# Shaping a nanobody against an S24/S26 peptidase domain

The target is a Peptidase S24/S26A/S26B/S26C domain-containing protein from Pseudomonadota, and the sequence here may be just one domain of it. The site combines short stretches of strand with neighboring loops, and the binder is a nanobody (VHH).

Target sequence: MINVGSDHVLIDRMLVAEPSRTVIISIKGDSMMDAGLIDGDNIVVKREEIYKSGDIVVAIVDGDFTVKYLAKDAQGFYLKPGNQAYDDIRAKQEMKIFGLVTGSFRVY

Starting nanobody: EVQLVESGGGLVQPGGSLRLSCAASGYTFIDYGFGWYRQAPGKGREFVAAINSKGNTAYADSVKGRFTISRDNSKNTVYLQMNSLRAEDTAVYYCAARERYGDIYRYWGQGTQVTVSS

Structure prediction before any mutation:
Amino acid sequence: MINVGSDHVLIDRMLVAEPSRTVIISIKGDSMMDAGLIDGDNIVVKREEIYKSGDIVVAIVDGDFTVKYLAKDAQGFYLKPGNQAYDDIRAKQEMKIFGLVTGSFRVY
Amino acid sequence: EVQLVESGGGLVQPGGSLRLSCAASGYTFIDYGFGWYRQAPGKGREFVAAINSKGNTAYADSVKGRFTISRDNSKNTVYLQMNSLRAEDTAVYYCAARERYGDIYRYWGQGTQVTVSS
Repeated sequence: MINVGSDHVLIDRMLVAEPSRTVIISIKGDSMMDAGLIDGDNIVVKREEIYKSGDIVVAIVDGDFTVKYLAKDAQGFYLKPGNQAYDDIRAKQEMKIFGLVTGSFRVY
Repeated sequence: EVQLVESGGGLVQPGGSLRLSCAASGYTFIDYGFGWYRQAPGKGREFVAAINSKGNTAYADSVKGRFTISRDNSKNTVYLQMNSLRAEDTAVYYCAARERYGDIYRYWGQGTQVTVSS
């Protein structure tokens, strides 16, 4: 629904401000449960040049996509789960950040 | 490959307790994370509890304070202690395993029925 000059809200514009560098990915598992992301949720992922500690990112670790907090300590950046039943991840060679999670939605 | 076998399900009255066991066979039990999931009739799979290789735990809000997940590395067994059971806890309970850094539970047991009824 697109309606310029009405009280209607364009949901797609709220979620995807820059379509050319944004993708939607369905997530699996429960490693970000404390961030409110559950199995089957759709996440909005925007590719960026710079990422900061505290960002929720999609990363590629040993060829697999994962969603985690980006964290930093004295030894550098690592991935931190939003679920204490999961371990922090320190990739030595094969951690690449695919994009920043900027939103999510759930279809019932 | 890891094989998981649940046991300890059954019929119990509301307010009662039940302890589920999940026997894991295969190498490297200590490196795996484990979870309990449940599925009631006509509903999707629901997260219940998880435990990582270091023994840290997490719970669904609906079971916090009533259920306790634990692991015994010497017996290659994961437990779910369920206290103060309610009718809403009726489901098939599944044990699942994932690799230490994996997000995906790749190994699942057959399930054990828990029925909470007067």

The site takes in the target's Lys28–Ser31 loop, a mostly strand segment from Val61 to Lys68, and a loop from Gln84 to Lys92. Numbering is sequential along each chain and follows no antibody scheme. Nothing here is measured: structures and outcomes alike are computed predictions.

Each variant is built on the current lead, the best design so far, and compared with it. Mutations carry forward only when a variant takes the lead.

## The center of the interface

Binder Arg98, in CDR3, hydrogen-bonds to the backbone of target Ala85 and rests against Tyr86. If R98P were made, would you expect a stronger or weaker binder?

Much weaker, by prediction. No reliable bound arrangement emerges. Proline cannot reproduce arginine's reach or hydrogen bonding, and its ring may also distort the base of CDR3.

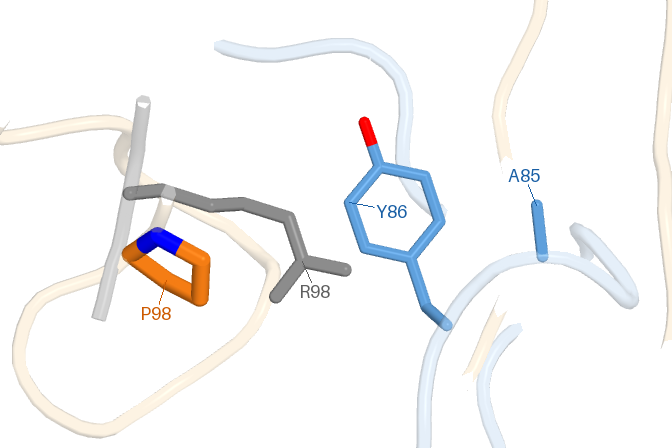
R98P beside target Ala85 and Tyr86, with the old side chain in gray, the new one in orange and target residues in blue. In every panel, a dashed line is a polar contact in that particular model; some don't hold up in repeat predictions, and the text doesn't count them.

Binder Ala58, in CDR2, only grazes target Met33, Asn83 and Ala85. Does A58F weaken the predicted interaction?

Yes, it weakens it greatly, and the nanobody can no longer be placed with confidence. Light contact need not mean spare room, and a phenyl ring is probably too bulky here.

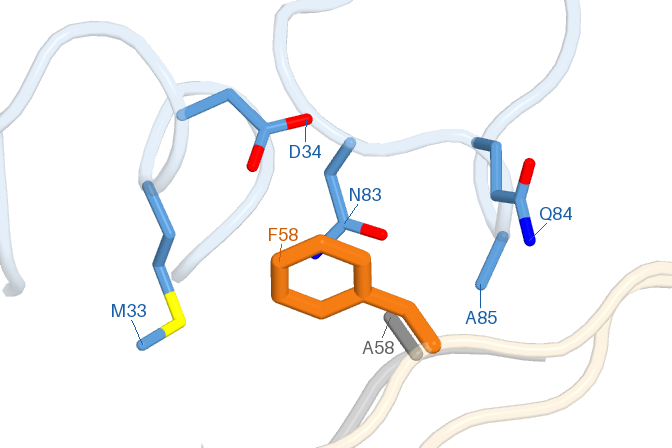
A58F near target Met33, Asp34, Asn83, Gln84 and Ala85.

Binder Ala50, also in CDR2, lies just within reach of target Asp30 and Ala85. What does A50F do to the modelled strength of the complex?

It weakens it sharply, leaving no dependable pose. The likely cause is crowding, with the ring holding apart surfaces that a methyl group lets meet.

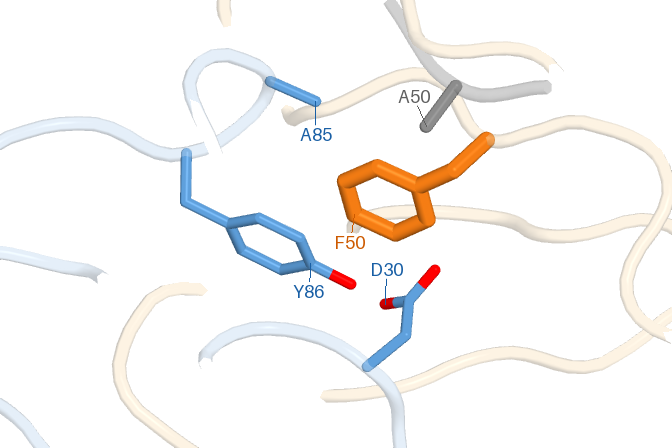
A50F near target Asp30, Ala85 and Tyr86.

## Along the CDR3 loop

Binder Gly102 makes only faint contact with target Tyr86. Does predicted binding rise after G102I?

No, it stays about flat. Isoleucine brushes target Asp64, while the binder's neighboring Tyr101 stops packing against target Ile89. The loop seems to accommodate the larger side chain without gaining useful contact.

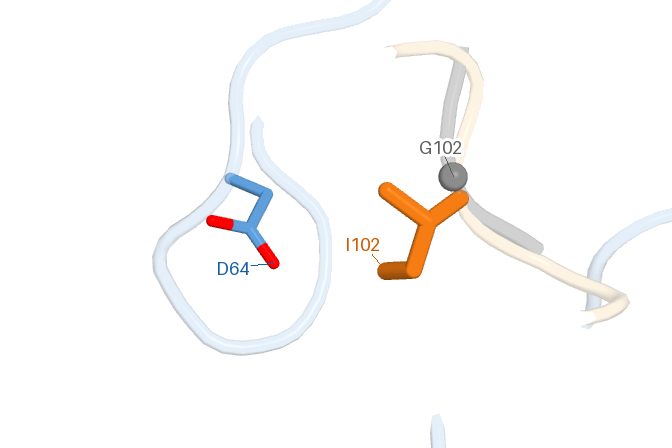
G102I beside target Asp64.

Binder Tyr101 lies against target Asp87 and Ile89. How does Y101R affect the expected affinity?

It has no discernible effect. Arginine gives up that packing and hydrogen-bonds to the backbone of target Arg90, apparently an even trade.

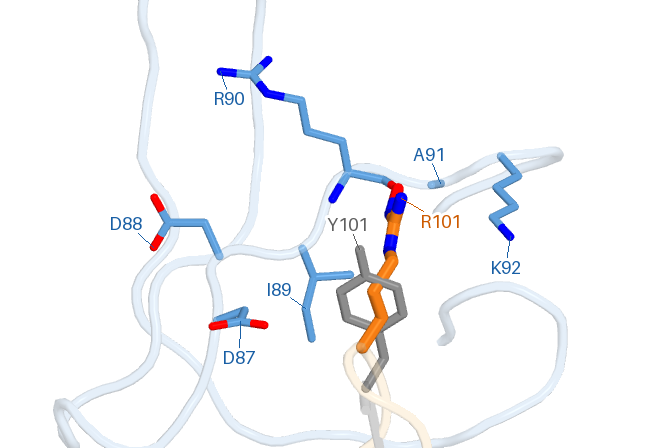
Y101R alongside target residues Asp87 through Lys92.

Binder Arg100 forms a salt bridge with target Asp87, and binder Tyr105 hydrogen-bonds to target Tyr86. If R100G and Y105I were made together, would you expect a stronger or weaker binder?

Far weaker, in the prediction, with no trustworthy placement on the target. Glycine removes the charge and loosens the loop, while isoleucine lacks tyrosine's hydroxyl and ring. Either mutation, or both, could be responsible.

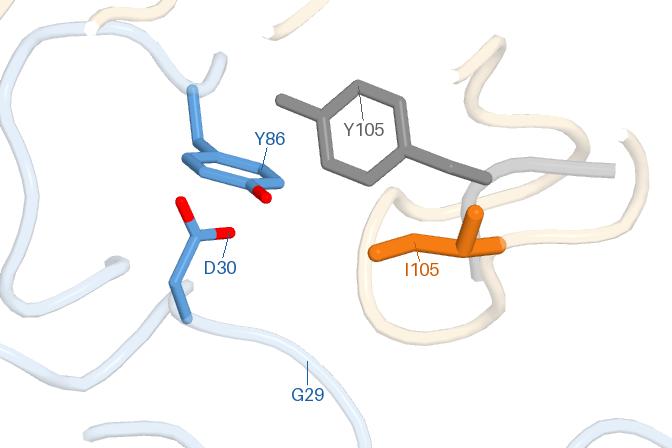
Y105I near target Gly29, Asp30 and Tyr86.

## CDR2 and CDR3 around target Tyr86

Binder Asn52, in CDR2, sits against target Ala85 and hydrogen-bonds to Asp87. Does N52F weaken the modelled interaction?

No, the interaction is predicted to tighten greatly, and this variant becomes the current lead. Phenylalanine spreads across target Ala85, Tyr86 and Asp87, and the nanobody shifts. Its framework Phe47 now packs against target Gln84 and Ala85, and its Ala50 against Ala85.

Hydrogen bonds from binder Thr57 to target Gln84 and from binder Arg98 to target Ala85 are lost. A broad, snug fit over this loop appears to be worth more than the polar contacts it displaces.

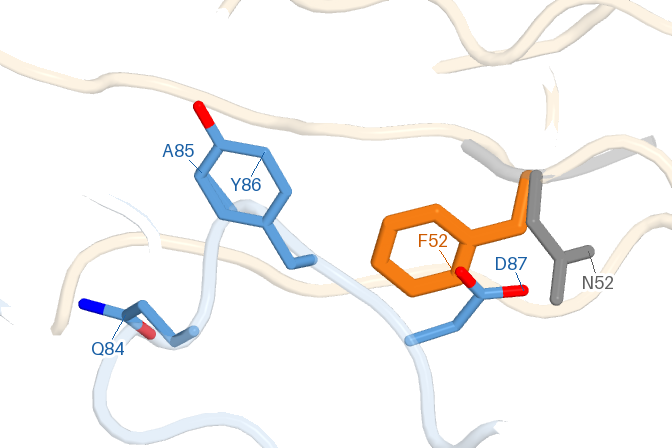
N52F with target Gln84 through Asp87, the old binder laid onto the new pose.

In the current lead, binder Asp103 forms a salt bridge with target Lys68, hydrogen-bonds to Ser31 and Thr66, and packs against Ser31. Its backbone also bonds to target Tyr86 and to the backbone of Asp30. What does D103G do to the computed strength of the complex?

It weakens it severely, and the binding mode becomes uncertain. Glycine removes the carboxylate that probably ties these separate stretches of the target to CDR3, and it makes the loop more flexible.

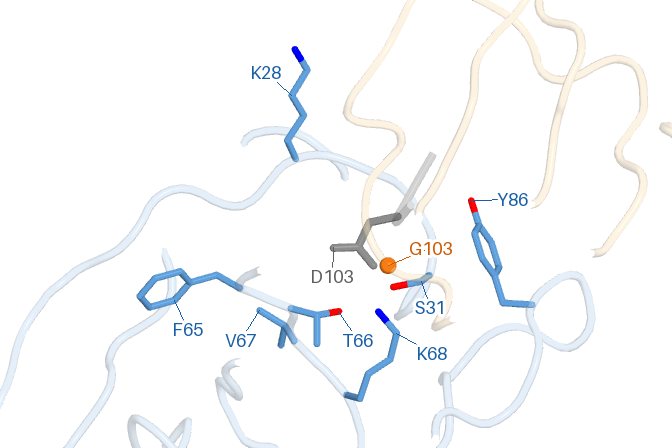
D103G among target Ser31, Thr66, Lys68 and Tyr86.

Binder Phe52 covers target Ala85, Tyr86 and Asp87. Does predicted binding rise after F52H?

No, it falls steeply, and no convincing complex is found. Histidine is also flat and aromatic, but it is smaller and more polar. This suggests that a ring alone is insufficient, and that phenylalanine's size or nonpolar face matters.

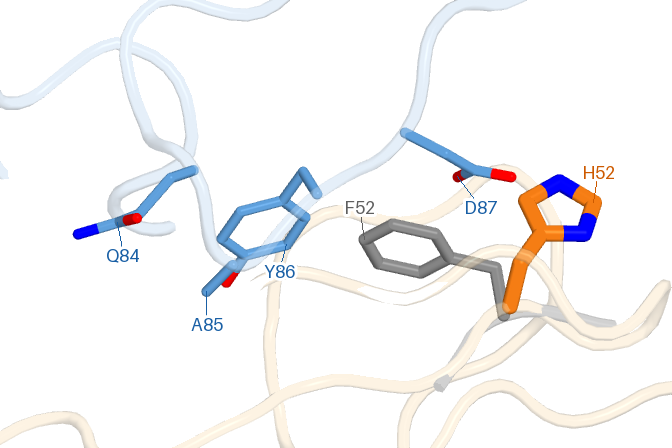
F52H with target Gln84 through Asp87, the variant laid onto the earlier design's pose.

Binder Asp103 engages target Ser31, Thr66 and Lys68 through its side chain, and Asp30 and Tyr86 through its backbone. How does D103P affect the expected affinity?

Predicted affinity decreases greatly, with no reliable pose to inspect. Like glycine, proline lacks the carboxylate, which may be explanation enough. It also removes the backbone NH and restricts the shape of the loop.

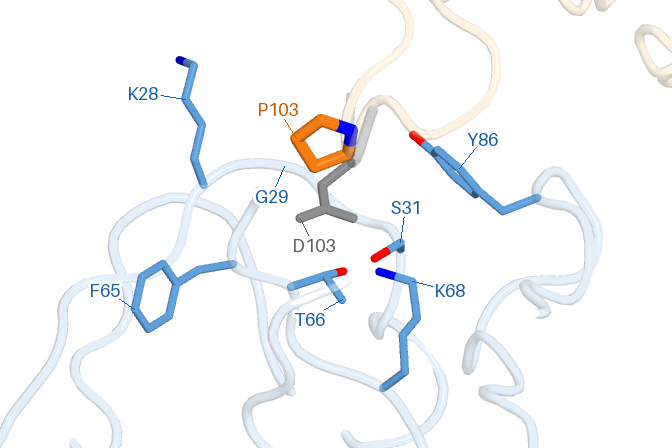
D103P among target Gly29, Ser31, Thr66, Lys68 and Tyr86.

Binder Tyr101 now packs against target Val61, Asp62 and Ile89 and hydrogen-bonds to Asp62. If Y101N were made, would you expect a stronger or weaker binder?

Neither: the prediction is comparable to before. Asparagine keeps only the contact with target Ile89, so tyrosine's ring and hydroxyl seem to bring little net benefit.

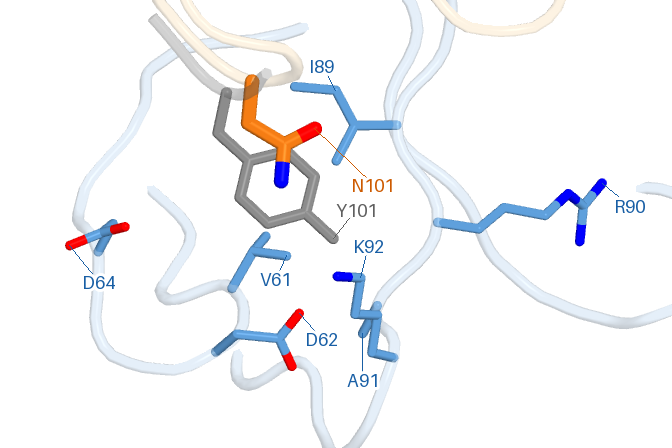
Y101N near target Val61, Asp62, Asp64 and Ile89.

Binder Ala58 makes only glancing contact with target Gln84 in this pose. Does A58G weaken the predicted interaction?

Yes, it weakens it. Glycine grazes Gln84 just as alanine does, so the contacts do not explain the loss. Since phenylalanine also fares badly, alanine may be small enough to fit while steadying the backbone better than glycine.

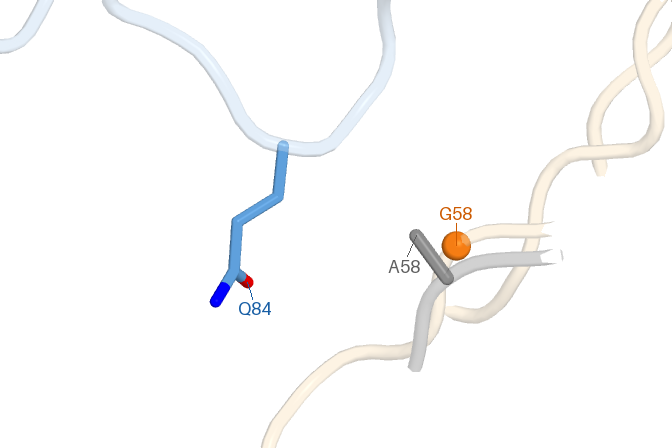
A58G beside target Gln84.

Binder Phe52 lies over target Ala85 through Asp87, while binder Arg98 leans on target Tyr86 and now forms a salt bridge with Asp87. What do F52L and R98S together do to the modelled strength of the complex?

They weaken it drastically, and the nanobody's position is left unresolved. Leucine is nonpolar but has no flat face, and serine has neither arginine's length nor its charge. Both plausibly loosen the hold on the same target loop, but their shares cannot be separated.

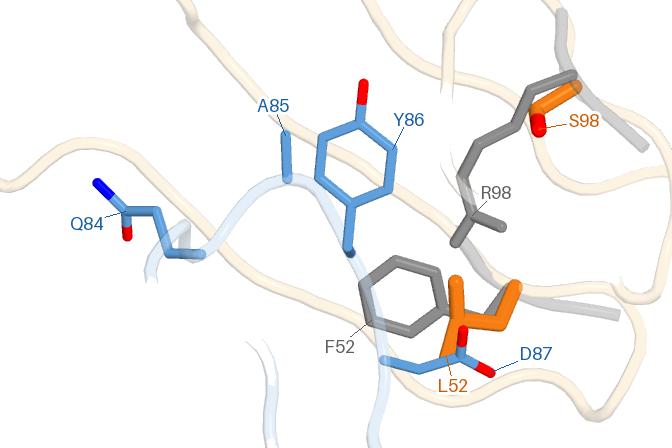
F52L and R98S with target Gln84 through Asp87, the variant laid onto the earlier design's pose.

## The target's strands and flanking loops

Binder Tyr59, in CDR2, scarcely reaches target Gln84. Binder Tyr101 contacts target Val61, Asp62 and Ile89, with a hydrogen bond to Asp62. Does predicted binding rise after Y59L and Y101V together?

Yes, it rises, and both mutations pass into the current lead. Leu59 still hardly meets the target, whereas Val101 nestles against target Val61, Asp64, Thr66 and Ile89. Binder Arg100 gains a salt bridge with target Asp62 and a hydrogen bond to the backbone of Arg90. Binder Asp103 adds a backbone-to-backbone bond with target Ser31.

Compact, branched valine may suit this partly nonpolar patch and let CDR3 settle closer. Neither mutation is tested alone, however, so the gain belongs to the pair.

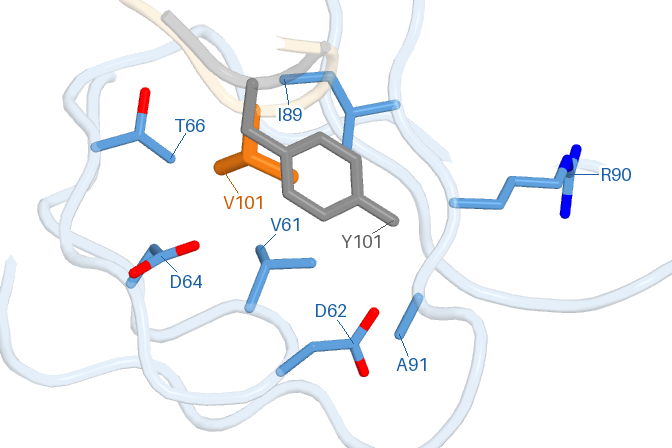
Y101V near target Val61, Asp62, Asp64, Thr66 and Ile89.

Binder Gly102 now skims target Ser31, Lys68 and Tyr86. How does G102N affect the expected affinity?

Computed affinity decreases. Asparagine makes only marginal contact with target Lys68 and Tyr86. Binder Asp103 gains packing against target Ser31 and a hydrogen bond to the Val67 backbone, but binder Ile104 loses its backbone bond to target Tyr86. The loop may be adjusting unfavorably, though these mixed changes do not settle the cause.

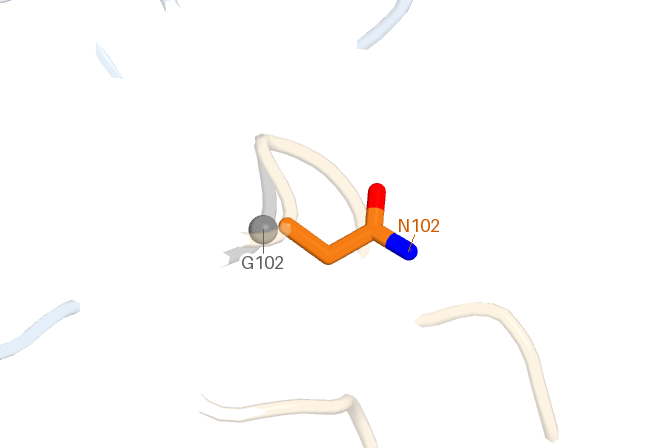
G102N, with no target residue close enough to be drawn.

Binder Asp103 pairs with target Lys68, packs against Thr66, and hydrogen-bonds to Asp30, Ser31, Thr66 and Tyr86. If D103I were made, would you expect a stronger or weaker binder?

Much weaker, as modelled, and no credible pose remains. Isoleucine offers only hydrocarbon to a site of hydroxyl groups and positive charge. Together with the glycine and proline results, this points to a need for aspartate's polar chemistry.

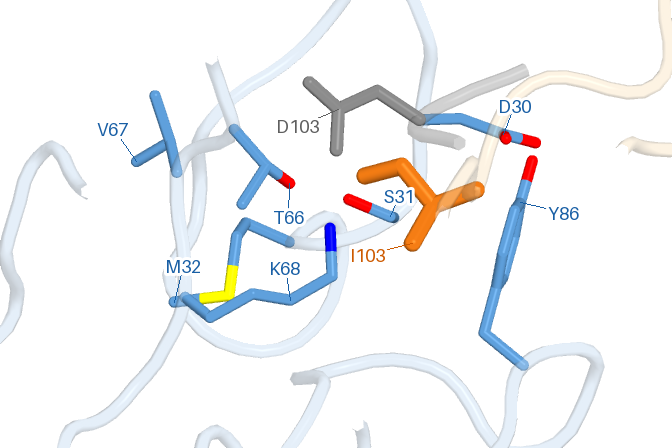
D103I with target Asp30, Ser31, Thr66, Lys68 and Tyr86, the variant laid onto the earlier design's pose.

Binder Gly102 remains in light contact with target Ser31, Lys68 and Tyr86. Does G102S weaken the predicted interaction?

No, the modelled interaction tightens, and G102S joins the current lead. Serine's backbone hydrogen-bonds to target Lys68, and binder Asp103 gains a bond to the backbone of target Val67.

That Val67 bond also appears with asparagine, so it cannot explain the gain alone. Serine may favor a loop shape that reaches Lys68 while preserving the bond from binder Ile104 to target Tyr86. The larger asparagine, and isoleucine in the earlier pose, bring no such benefit.

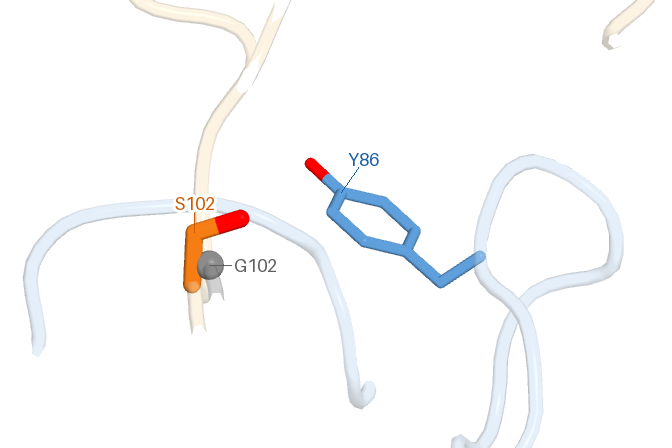
G102S beside target Tyr86.

Binder Ile104 rests on target Lys28 and Gly29, and its backbone hydrogen-bonds to Tyr86. What does I104N do to the computed strength of the complex?

Nothing notable. Asparagine only brushes target Lys28, Gly29, Asp30 and Tyr86, so isoleucine's contacts appear dispensable. This also cautions against blaming the G102N result solely on the lost Tyr86 bond.

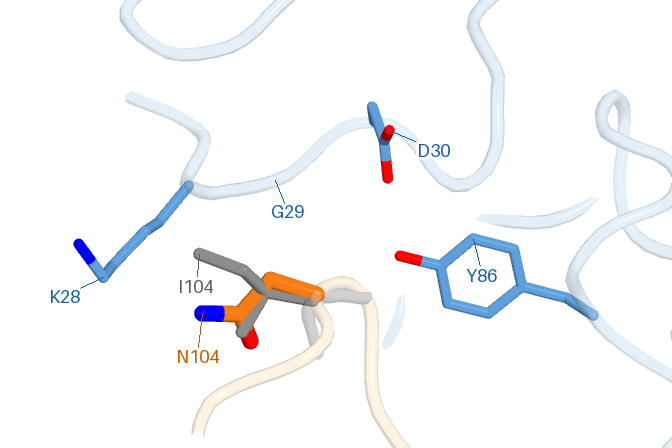
I104N near target Lys28, Gly29, Asp30 and Tyr86.

Binder Phe52 still spans target Ala85, Tyr86 and Asp87. Does predicted binding rise after F52N?

No, it falls a long way. Asparagine touches target Ala85 and hydrogen-bonds to Asp87 and the Gln84 backbone, but the nanobody shifts. Binder Phe47 leaves target Gln84 and Ala85 for Asp30 and Met33, and binder Tyr37 bonds to target Asp30, much as in the starting design. Binder Asp31, in CDR1, loses its salt bridge with target Lys92. Even with CDR3 remodelled, the favored pose seems to depend on the phenyl ring.

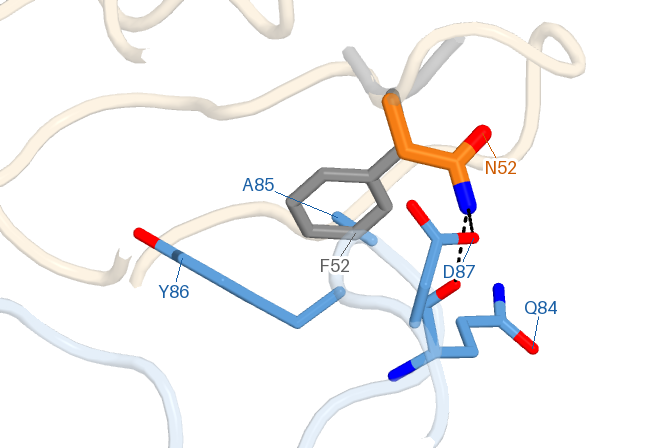
F52N with target Gln84 through Asp87, the old binder laid onto the new pose.

## What this target wants from a binder

The best design carries N52F, Y59L, Y101V and G102S. It is predicted to bind far better than the starting nanobody, and its interface is modelled with confidence.

Final sequence: EVQLVESGGGLVQPGGSLRLSCAASGYTFIDYGFGWYRQAPGKGREFVAAIFSKGNTALADSVKGRFTISRDNSKNTVYLQMNSLRAEDTAVYYCAARERVSDIYRYWGQGTQVTVSS

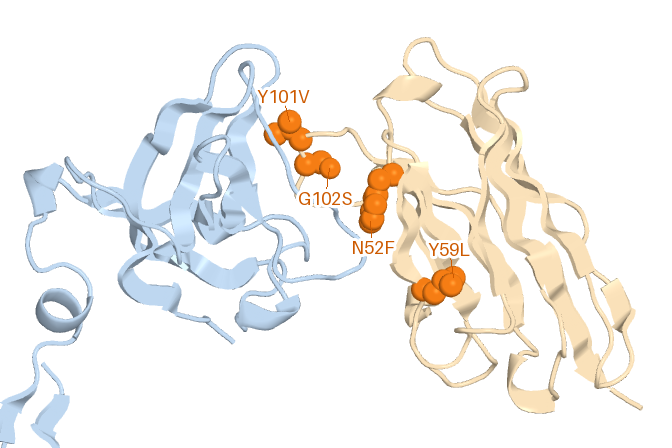
The whole final complex, with the target in pale blue, the binder in pale orange and the side chains that differ from the start as orange spheres.

The predictions favor a binder anchored by Phe52 and Asp103. Phe52 lays a nonpolar ring across target Ala85, Tyr86 and Asp87, with binder Phe47 and Ala50 packing alongside. Asp103 supplies a short acidic side chain to target Ser31, Thr66 and Lys68. Binder Arg98 is worth keeping for its reach to target Tyr86 and Asp87. So are binder Arg100 and Tyr105, although they are tested only as a pair.

Small side chains are favored at several supporting positions of the binder: alanine at 50 and 58, and serine at 102. Position 101 tolerates varied chemistry, and the best result has valine there together with Leu59. Position 104 accepts isoleucine or asparagine.

The predictions argue against bulky rings at binder positions 50 and 58, glycine at 58, proline at 98 and asparagine at 102. At the anchors, they strongly disfavor histidine or asparagine in place of Phe52, and glycine, proline or isoleucine in place of Asp103.